Interviewer: The target is Alkaline-shock protein, from Bacteria: MEVEEMKPEAASRLKISEDVIIAISKLAALDVKGVAKLGGEVGKMSKLRKNGPIKISMMGDVAAIDMKIVVKSGEKACNIAQEVQTVVKENVQNMTGVPVARVNVTVSGVVFE

The starting minibinder is: SKKRKRYIKWLEDQIEDLEENKEEMVKQSPISPKTEEYNIDLAIKALKKELKKAKKGKGKPGYLPSGLKFEQPIDENGNQAPYPLIFVEVPSQ

The two are predicted to dock like this:
Amino acid sequence: MEVEEMKPEAASRLKISEDVIIAISKLAALDVKGVAKLGGEVGKMSKLRKNGPIKISMMGDVAAIDMKIVVKSGEKACNIAQEVQTVVKENVQNMTGVPVARVNVTVSGVVFE
Amino acid sequence: SKKRKRYIKWLEDQIEDLEENKEEMVKQSPISPKTEEYNIDLAIKALKKELKKAKKGKGKPGYLPSGLKFEQPIDENGNQAPYPLIFVEVPSQ
């Protein structure tokens, strides 16, 4: 109720950087079996508007994470995507304390090795 | 080429997976079974188009220009839905 504890230093804590959330999300996703790399658009068209494979949207204190991944061919894309969603959400929440409303994953490619 | 043949097989496997699980995914959608059915049908259609292109020797094996988007729907209590929503992004050409 009272927000006066929102001193300058408390306001600084509310400035947990999107870069921190991105870094955690990247490491968590790459740790999932079947994820080959982050990045979505393999090829020329993907370079037009690319700002990296992870986008963070903040709605108040809650984060929404959009990610693009390239998968390995050995497992179903749906299963890999679900594991990425779980691991990223868990790691971001556990390491930053920022609630994560959702993790959306786009599988934009597959590698065969 | 071996990469193209493997890509074709992978596409076939993804289509088969969606076709086999579609009914259950639609039934269990916590938000909109009608929307989920539409999105799954759209994903299957886009994958079949990519498959046809790949069989004609076109496109880049391993590149999925439509993308398979797996949204994580959340009910009004913040709980994760049992199945993700599936979208197909329209390629920008």

Designer: All the structures and binding outcomes here are computational predictions, and none has been measured.

Interviewer: With the starting design as the template, meaning the best so far, is D17E/F70G affinity-enhancing, affinity-reducing or affinity-neutral?

Designer: Predicted to be strongly affinity-reducing. In the binder's first helix, E17 keeps the salt bridge to target K76. On its first strand, glycine loses F70's packing against target C78, A81 and V107 and its backbone hydrogen bonds, and the pose shifts. Losing that ring is the likelier cause.

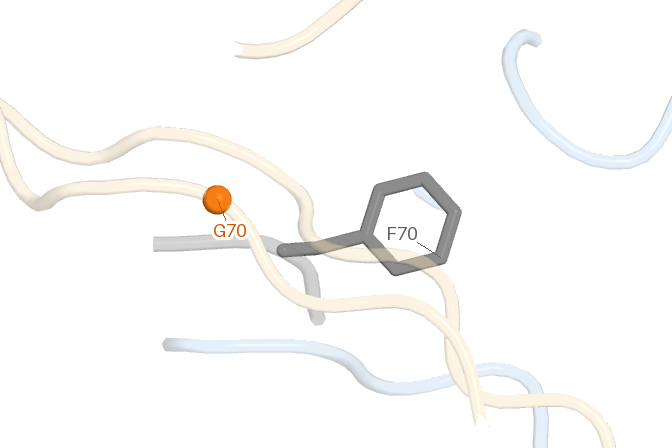
F70G, with the old binder overlaid on the new pose, old side chain gray and new orange; target residues, otherwise blue, are too distant to appear. The close-ups each come from a single predicted structure, whose polar contacts are dashed; the text counts only contacts that most of the models share.

Interviewer: Does W10Q/D17Q/K69R bind less well than the template?

Designer: Yes, far less well in the prediction, with no reliable pose. Binder W10 had lain against target S73, V110 and F112, while K69 only grazed the target. Losing the aromatic ring, D17's charge or both could explain it.

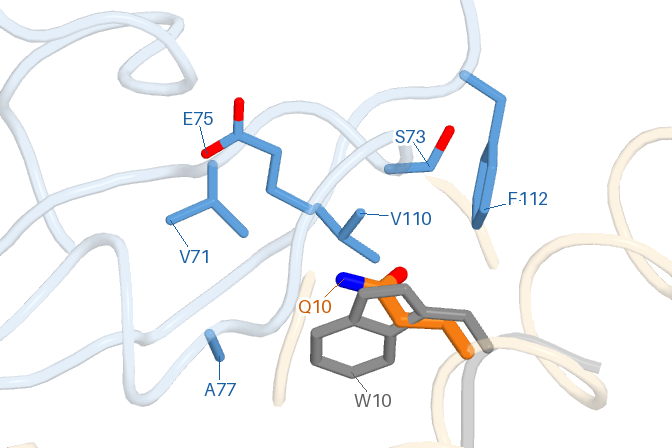
W10Q overlaid on the earlier pose, near target S73, V110 and F112.

Interviewer: Were the binder to carry G62H/K69N/P84H, how would it fare?

Designer: Likely worse than the template. Loop residue H62 keeps the backbone bond to target V110 and reaches V42, and N69 hydrogen-bonds to target T106. But H84 gives up proline's contact with target Q82. The added contacts bring no net benefit, and no single substitution can be blamed.

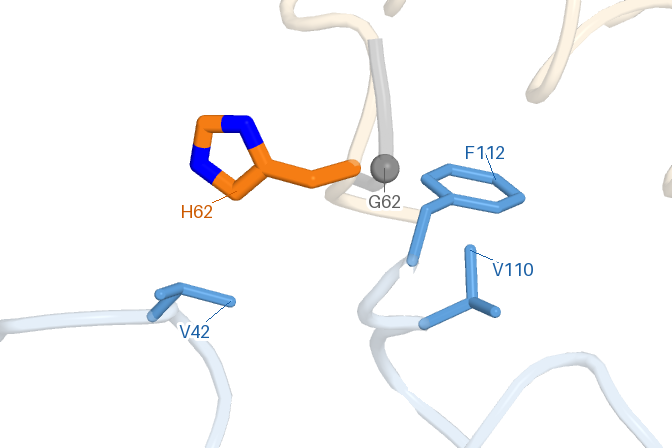
G62H beside target V42, V110 and F112.

Interviewer: Will R6F/P84S let the binder engage the target more strongly?

Designer: No, about as strongly by prediction, so the template stays. Phenylalanine at helix position 6 rests against target F112, as arginine did. S84 loses target Q82, but binder Y83 picks up that contact, perhaps compensating.

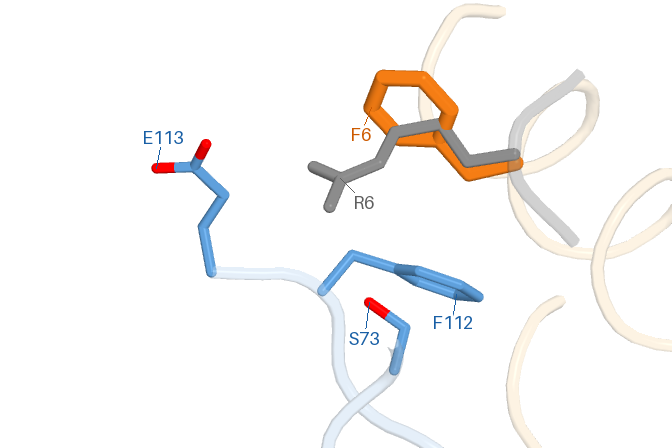
R6F with target S73, F112 and E113.

Interviewer: How would you categorise Y7Q/Y63F/Y83R?

Designer: As strongly affinity-reducing in the model. Helix residue Q7 keeps target F112 but loses V110. In the loops, F63 loses tyrosine's contact with target E41, and R83 merely brushes target Q82. Glutamine probably covers the hydrophobic patch poorly, though its effect isn't isolated.

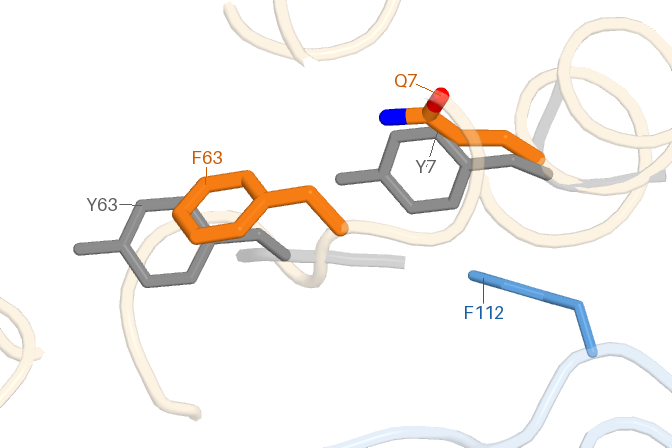
Y63F and Y7Q with target F112, the old binder overlaid on the new pose.

Interviewer: Does W10I/F70R/Y83Q bind less well than the template?

Designer: Yes, it is predicted to bind far less well, and it cannot be placed with confidence. Binder Y83 had no stable contact, but W10 and F70 both covered largely nonpolar surface. Isoleucine offers less area, and arginine would bring a charge against target A81 and V107.

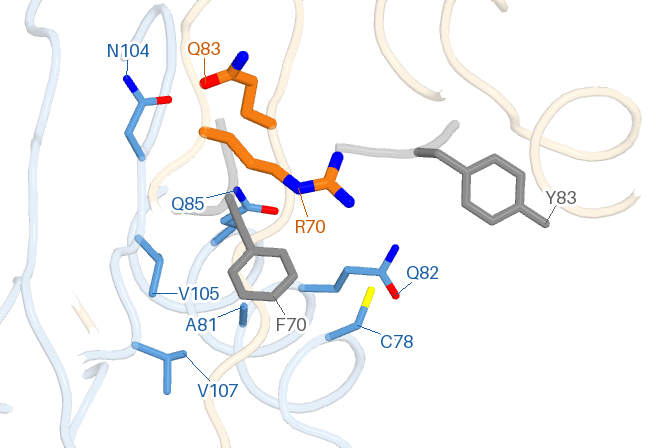
F70R and Y83Q overlaid on the earlier pose, near target C78, A81, Q82 and V107.

Interviewer: How would a binder carrying L64Q/P82Y/Y83L fare?

Designer: Likely far worse, with no dependable pose. Of these loop residues, only L64 had steady contact, packing against target S108 and bonding to its backbone. That makes its polar replacement a suspect, although removing a proline could also loosen the loop.

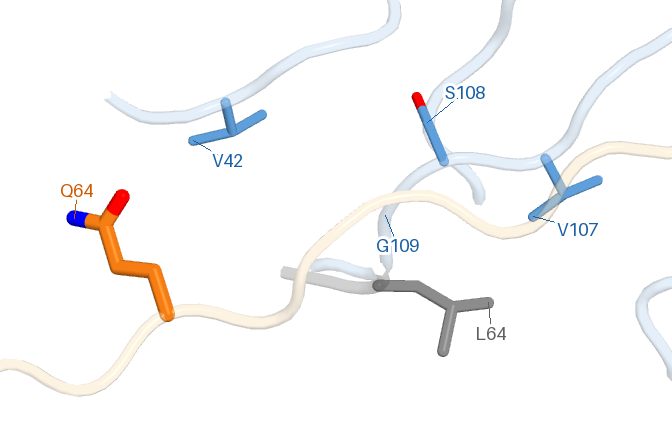
L64Q overlaid on the earlier pose, near target V107, S108 and G109.

Interviewer: Will R6G/Y7S/P84Q make it engage more strongly?

Designer: No, less strongly, the model suggests. G6 hardly reaches target F112, S7 loses target V110, and Q84 only skims the target helix around Q82. Smaller side chains at 6 and 7 probably leave hydrophobic surface exposed, and glycine may also destabilise the binder's helix.

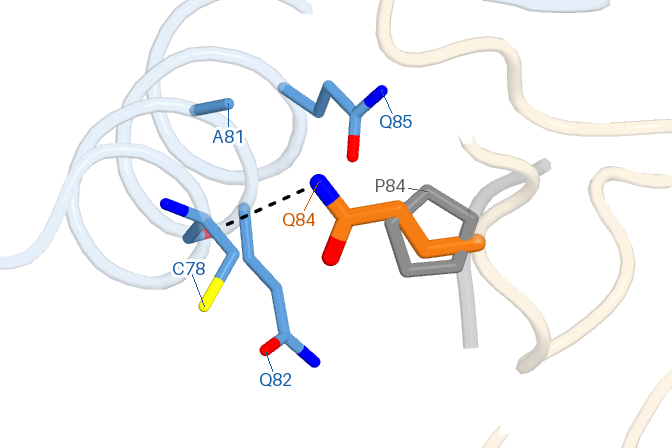
P84Q beside target C78, A81, Q82 and Q85.

Interviewer: Which category does W10Y/Q14R fall into?

Designer: Strongly affinity-reducing, as computed, and its pose is uncertain. Binder Q14 had hydrogen-bonded to the backbone of target A77, one helical turn from W10. A longer, charged arginine may not fit there, or tyrosine's hydroxyl may suit W10's site poorly. This round cannot separate them.

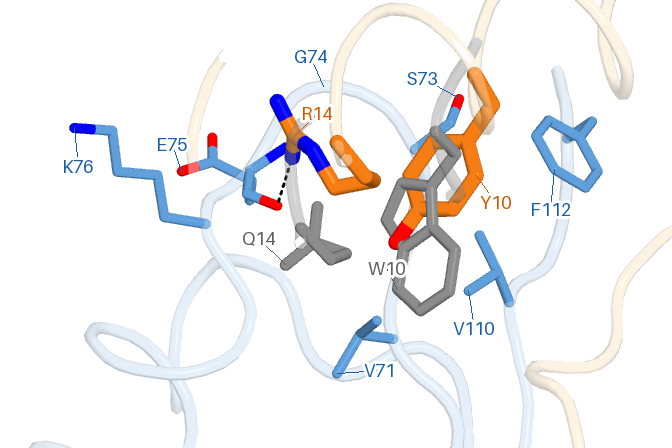
W10Y and Q14R near target V71, S73, K76, V110 and F112.

Interviewer: Does W10F/Q93N bind less well than the template?

Designer: No, about as well in the prediction, and it isn't carried forward. F10 keeps target V110 and trades S73 and F112 for V71, while binder Q14 gains a bond to target E75's backbone. The binder's terminal residue has no steady contact either way. A smaller, nonpolar ring seems sufficient at 10.

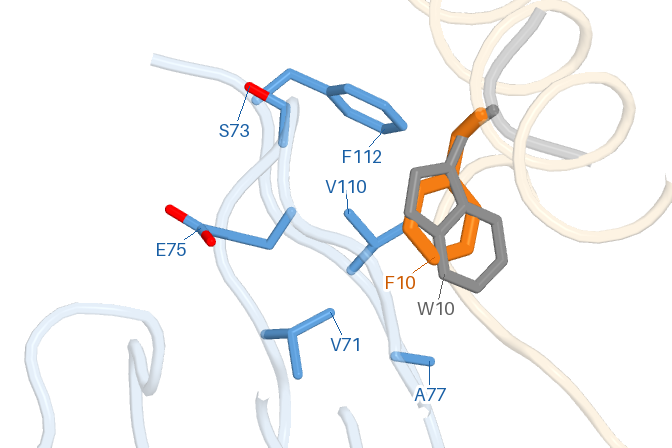
W10F with target V71, S73, V110 and F112.

Interviewer: Were it to carry R6E/W10F/T35E, how would it compare?

Designer: Likely on par with the template, which stays. F10 again meets target V71 and V110, and E35, in the second helix, has no lasting contact. E6 still leans on target F112 despite the reversed charge, suggesting that position 6 needn't be positive.

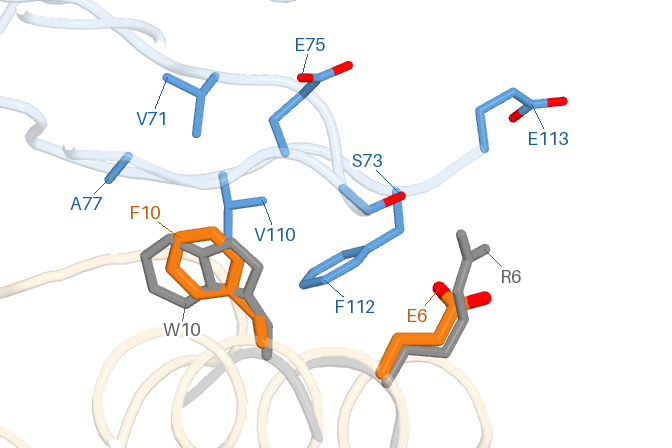
W10F and R6E near target V71, V110, F112 and E113.

Interviewer: Will W10L/K69Q strengthen engagement?

Designer: No, weaker binding is expected. L10 holds only target V110, which binder Y7 now loses, although Q69 gains contact with target T106. Set beside the phenylalanine variants, this hints that position 10 needs a flat ring as well as hydrophobicity.

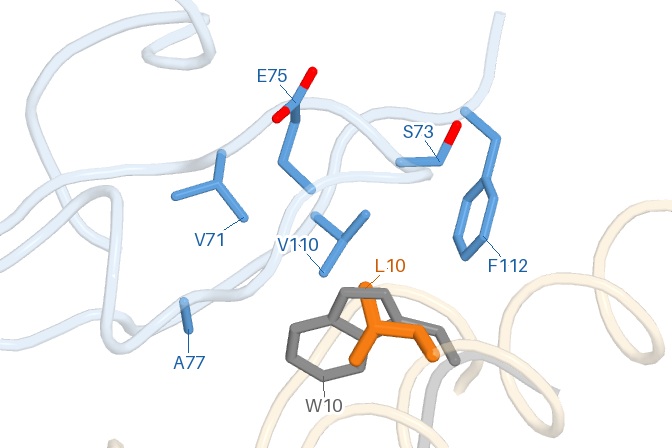
W10L with target V71, S73, V110 and F112.

Interviewer: How do you classify F70Y/Q72Y/I74L?

Designer: Affinity-reducing, by prediction. Y70 keeps phenylalanine's contacts and adds target A77, and position 74 stays peripheral. Y72 lies against target Q85, giving up glutamine's packing with target R102 and hydrogen bonds to V103 and N104. That lost hold on the target strand is the most plausible cause.

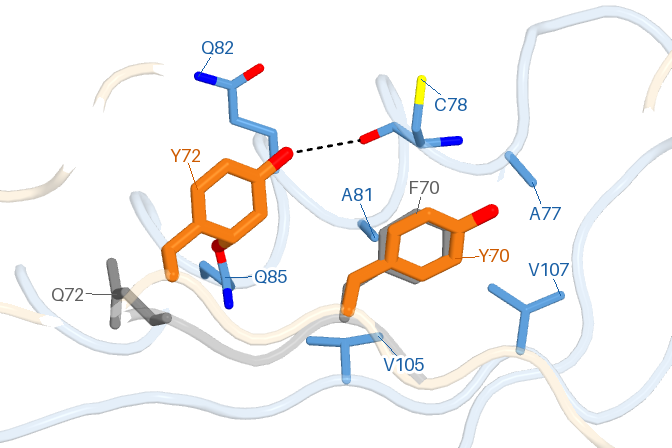
F70Y and Q72Y among target A77, C78, A81, Q85 and V107.

Interviewer: Does E36Q/A81L bind less well than the template?

Designer: No, it is predicted to bind better, and it becomes the template. One substitution removes a charge from the binder's second helix, and the other enlarges a loop side chain. Neither position steadily touches the target before or after, so their contacts don't explain the gain.

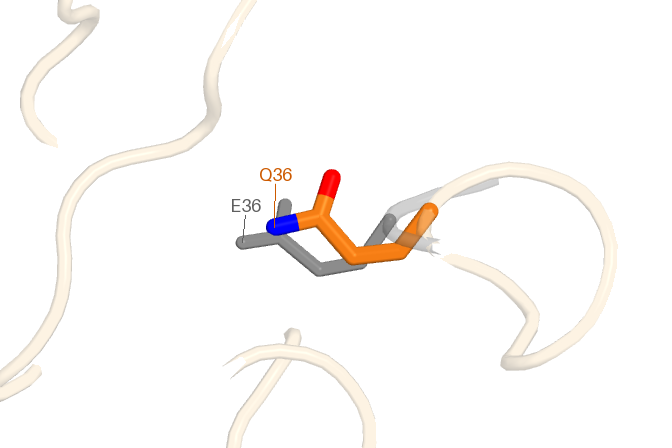
E36Q, with no target residue near enough to show.

Interviewer: With R6Y/L64Q added, how would that template fare?

Designer: Likely far worse. Here R6 also forms a salt bridge with target E113, which tyrosine loses while keeping F112. Q64 retains the backbone bond to target S108 but no longer packs against it. Both variants containing L64Q fare badly, which points to leucine's side chain without isolating it.

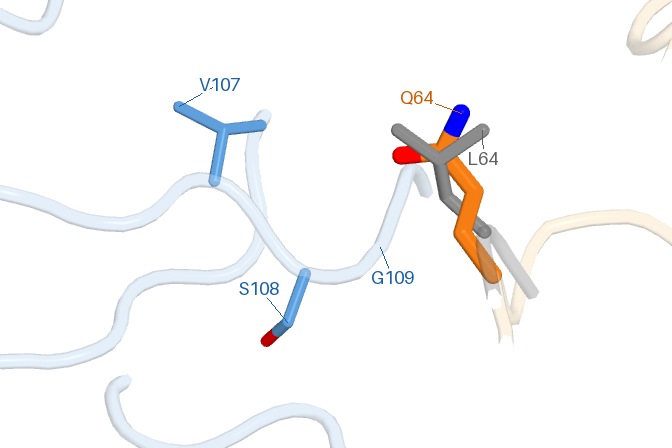
L64Q beside target V107, S108 and G109.

Interviewer: Will R6F/Y7L give a stronger hold on the target?

Designer: No, a much weaker one in the model. Both residues touch target F112, but F6 loses the bridge to target E113 and L7 loses target V110. R6F was tolerated earlier, so I suspect Y7L, though the template has since changed.

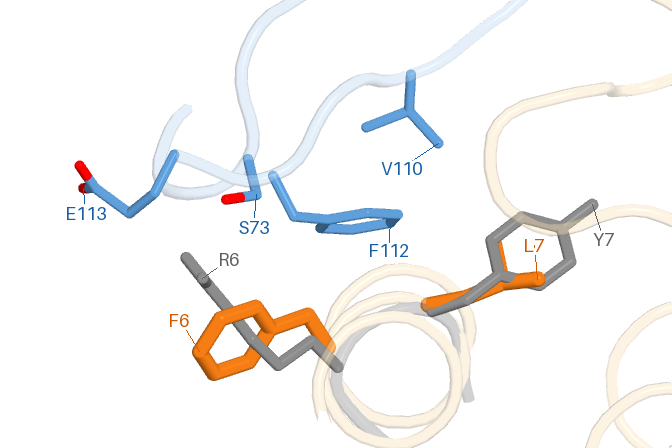
R6F and Y7L with target S73, V110, F112 and E113.

Interviewer: Is G67S/P73A/S92N affinity-enhancing, reducing or neutral?

Designer: Predicted to be affinity-enhancing, and all three are carried forward. On the binder strand, S67 sits against target S108, where glycine only grazed T106 and V107. Loop positions 73 and 92 still make no steady contact, while binder Q80 exchanges packing against target K89 for a hydrogen bond to T86. Serine may help, but the credit belongs to the set.

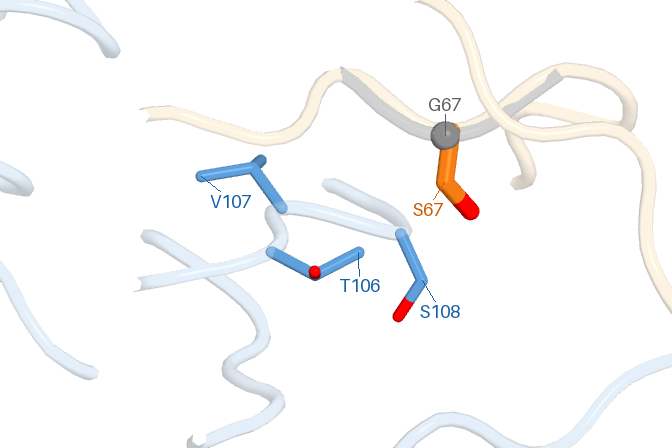
G67S beside target T106, V107 and S108.

Interviewer: Does V26I/Q28F/S66N bind less well than this template?

Designer: No, it is expected to bind better, and it is kept. Helix positions 26 and 28 and loop position 66 have no stable target contact before or after. Elsewhere, binder L64 gains packing with target V107, and binder L81's backbone bonds to target Q82, so the effect may be indirect.

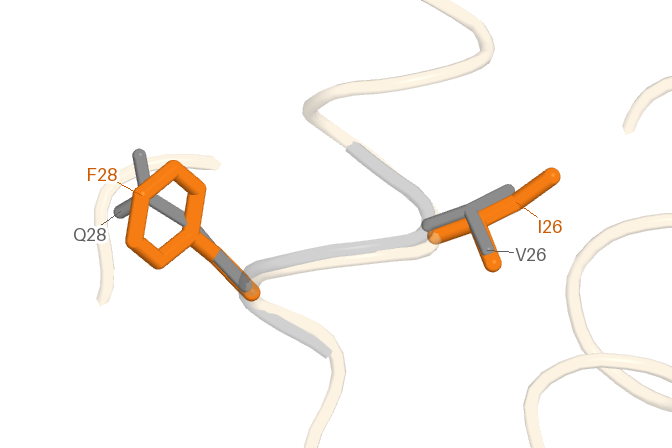
V26I and Q28F, with no target residue close enough to draw.

Interviewer: Which design is best overall?

Designer: That one, predicted to bind far better than the start. It carries V26I/Q28F/E36Q/S66N/G67S/P73A/A81L/S92N: SKKRKRYIKWLEDQIEDLEENKEEMIKFSPISPKTQEYNIDLAIKALKKELKKAKKGKGKPGYLPNSLKFEQAIDENGNQLPYPLIFVEVPNQ

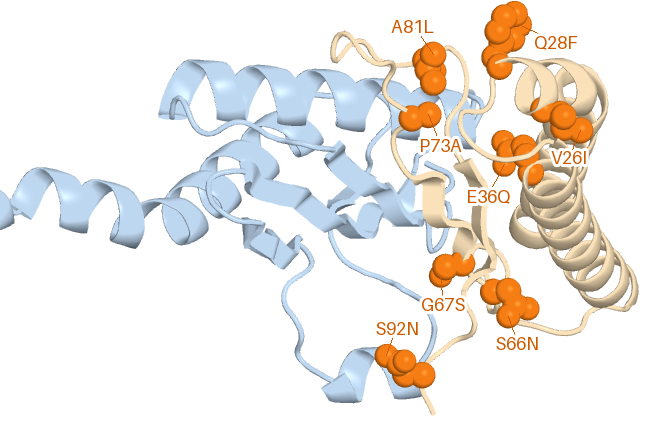
The final complex, target pale blue and binder pale orange, with side chains that differ from the start as orange spheres.

Interviewer: What does this target want from a binder?

Designer: The predictions favor backbone pairing of binder positions 62, 64, 68 and 70 with the target stretch from V105 to V110. Along it, they favor leucine at 64, glutamine at 72, and an aromatic ring at 70 against target C78, A81 and V107. On the binder helix, they favor tyrosine at 7 and tryptophan or phenylalanine at 10, around target V110 and F112. Binder Q14 bonds to target A77's backbone, and an acid at 17 pairs with target K76. Position 6 looks more tolerant, though arginine stays in the best design.

They disfavor small or polar replacements at 7, 10, 64 and 70, and apparently leucine at 7 or 10, though each was changed alongside other residues. The predicted gains come from preserving that core and varying the positions around it.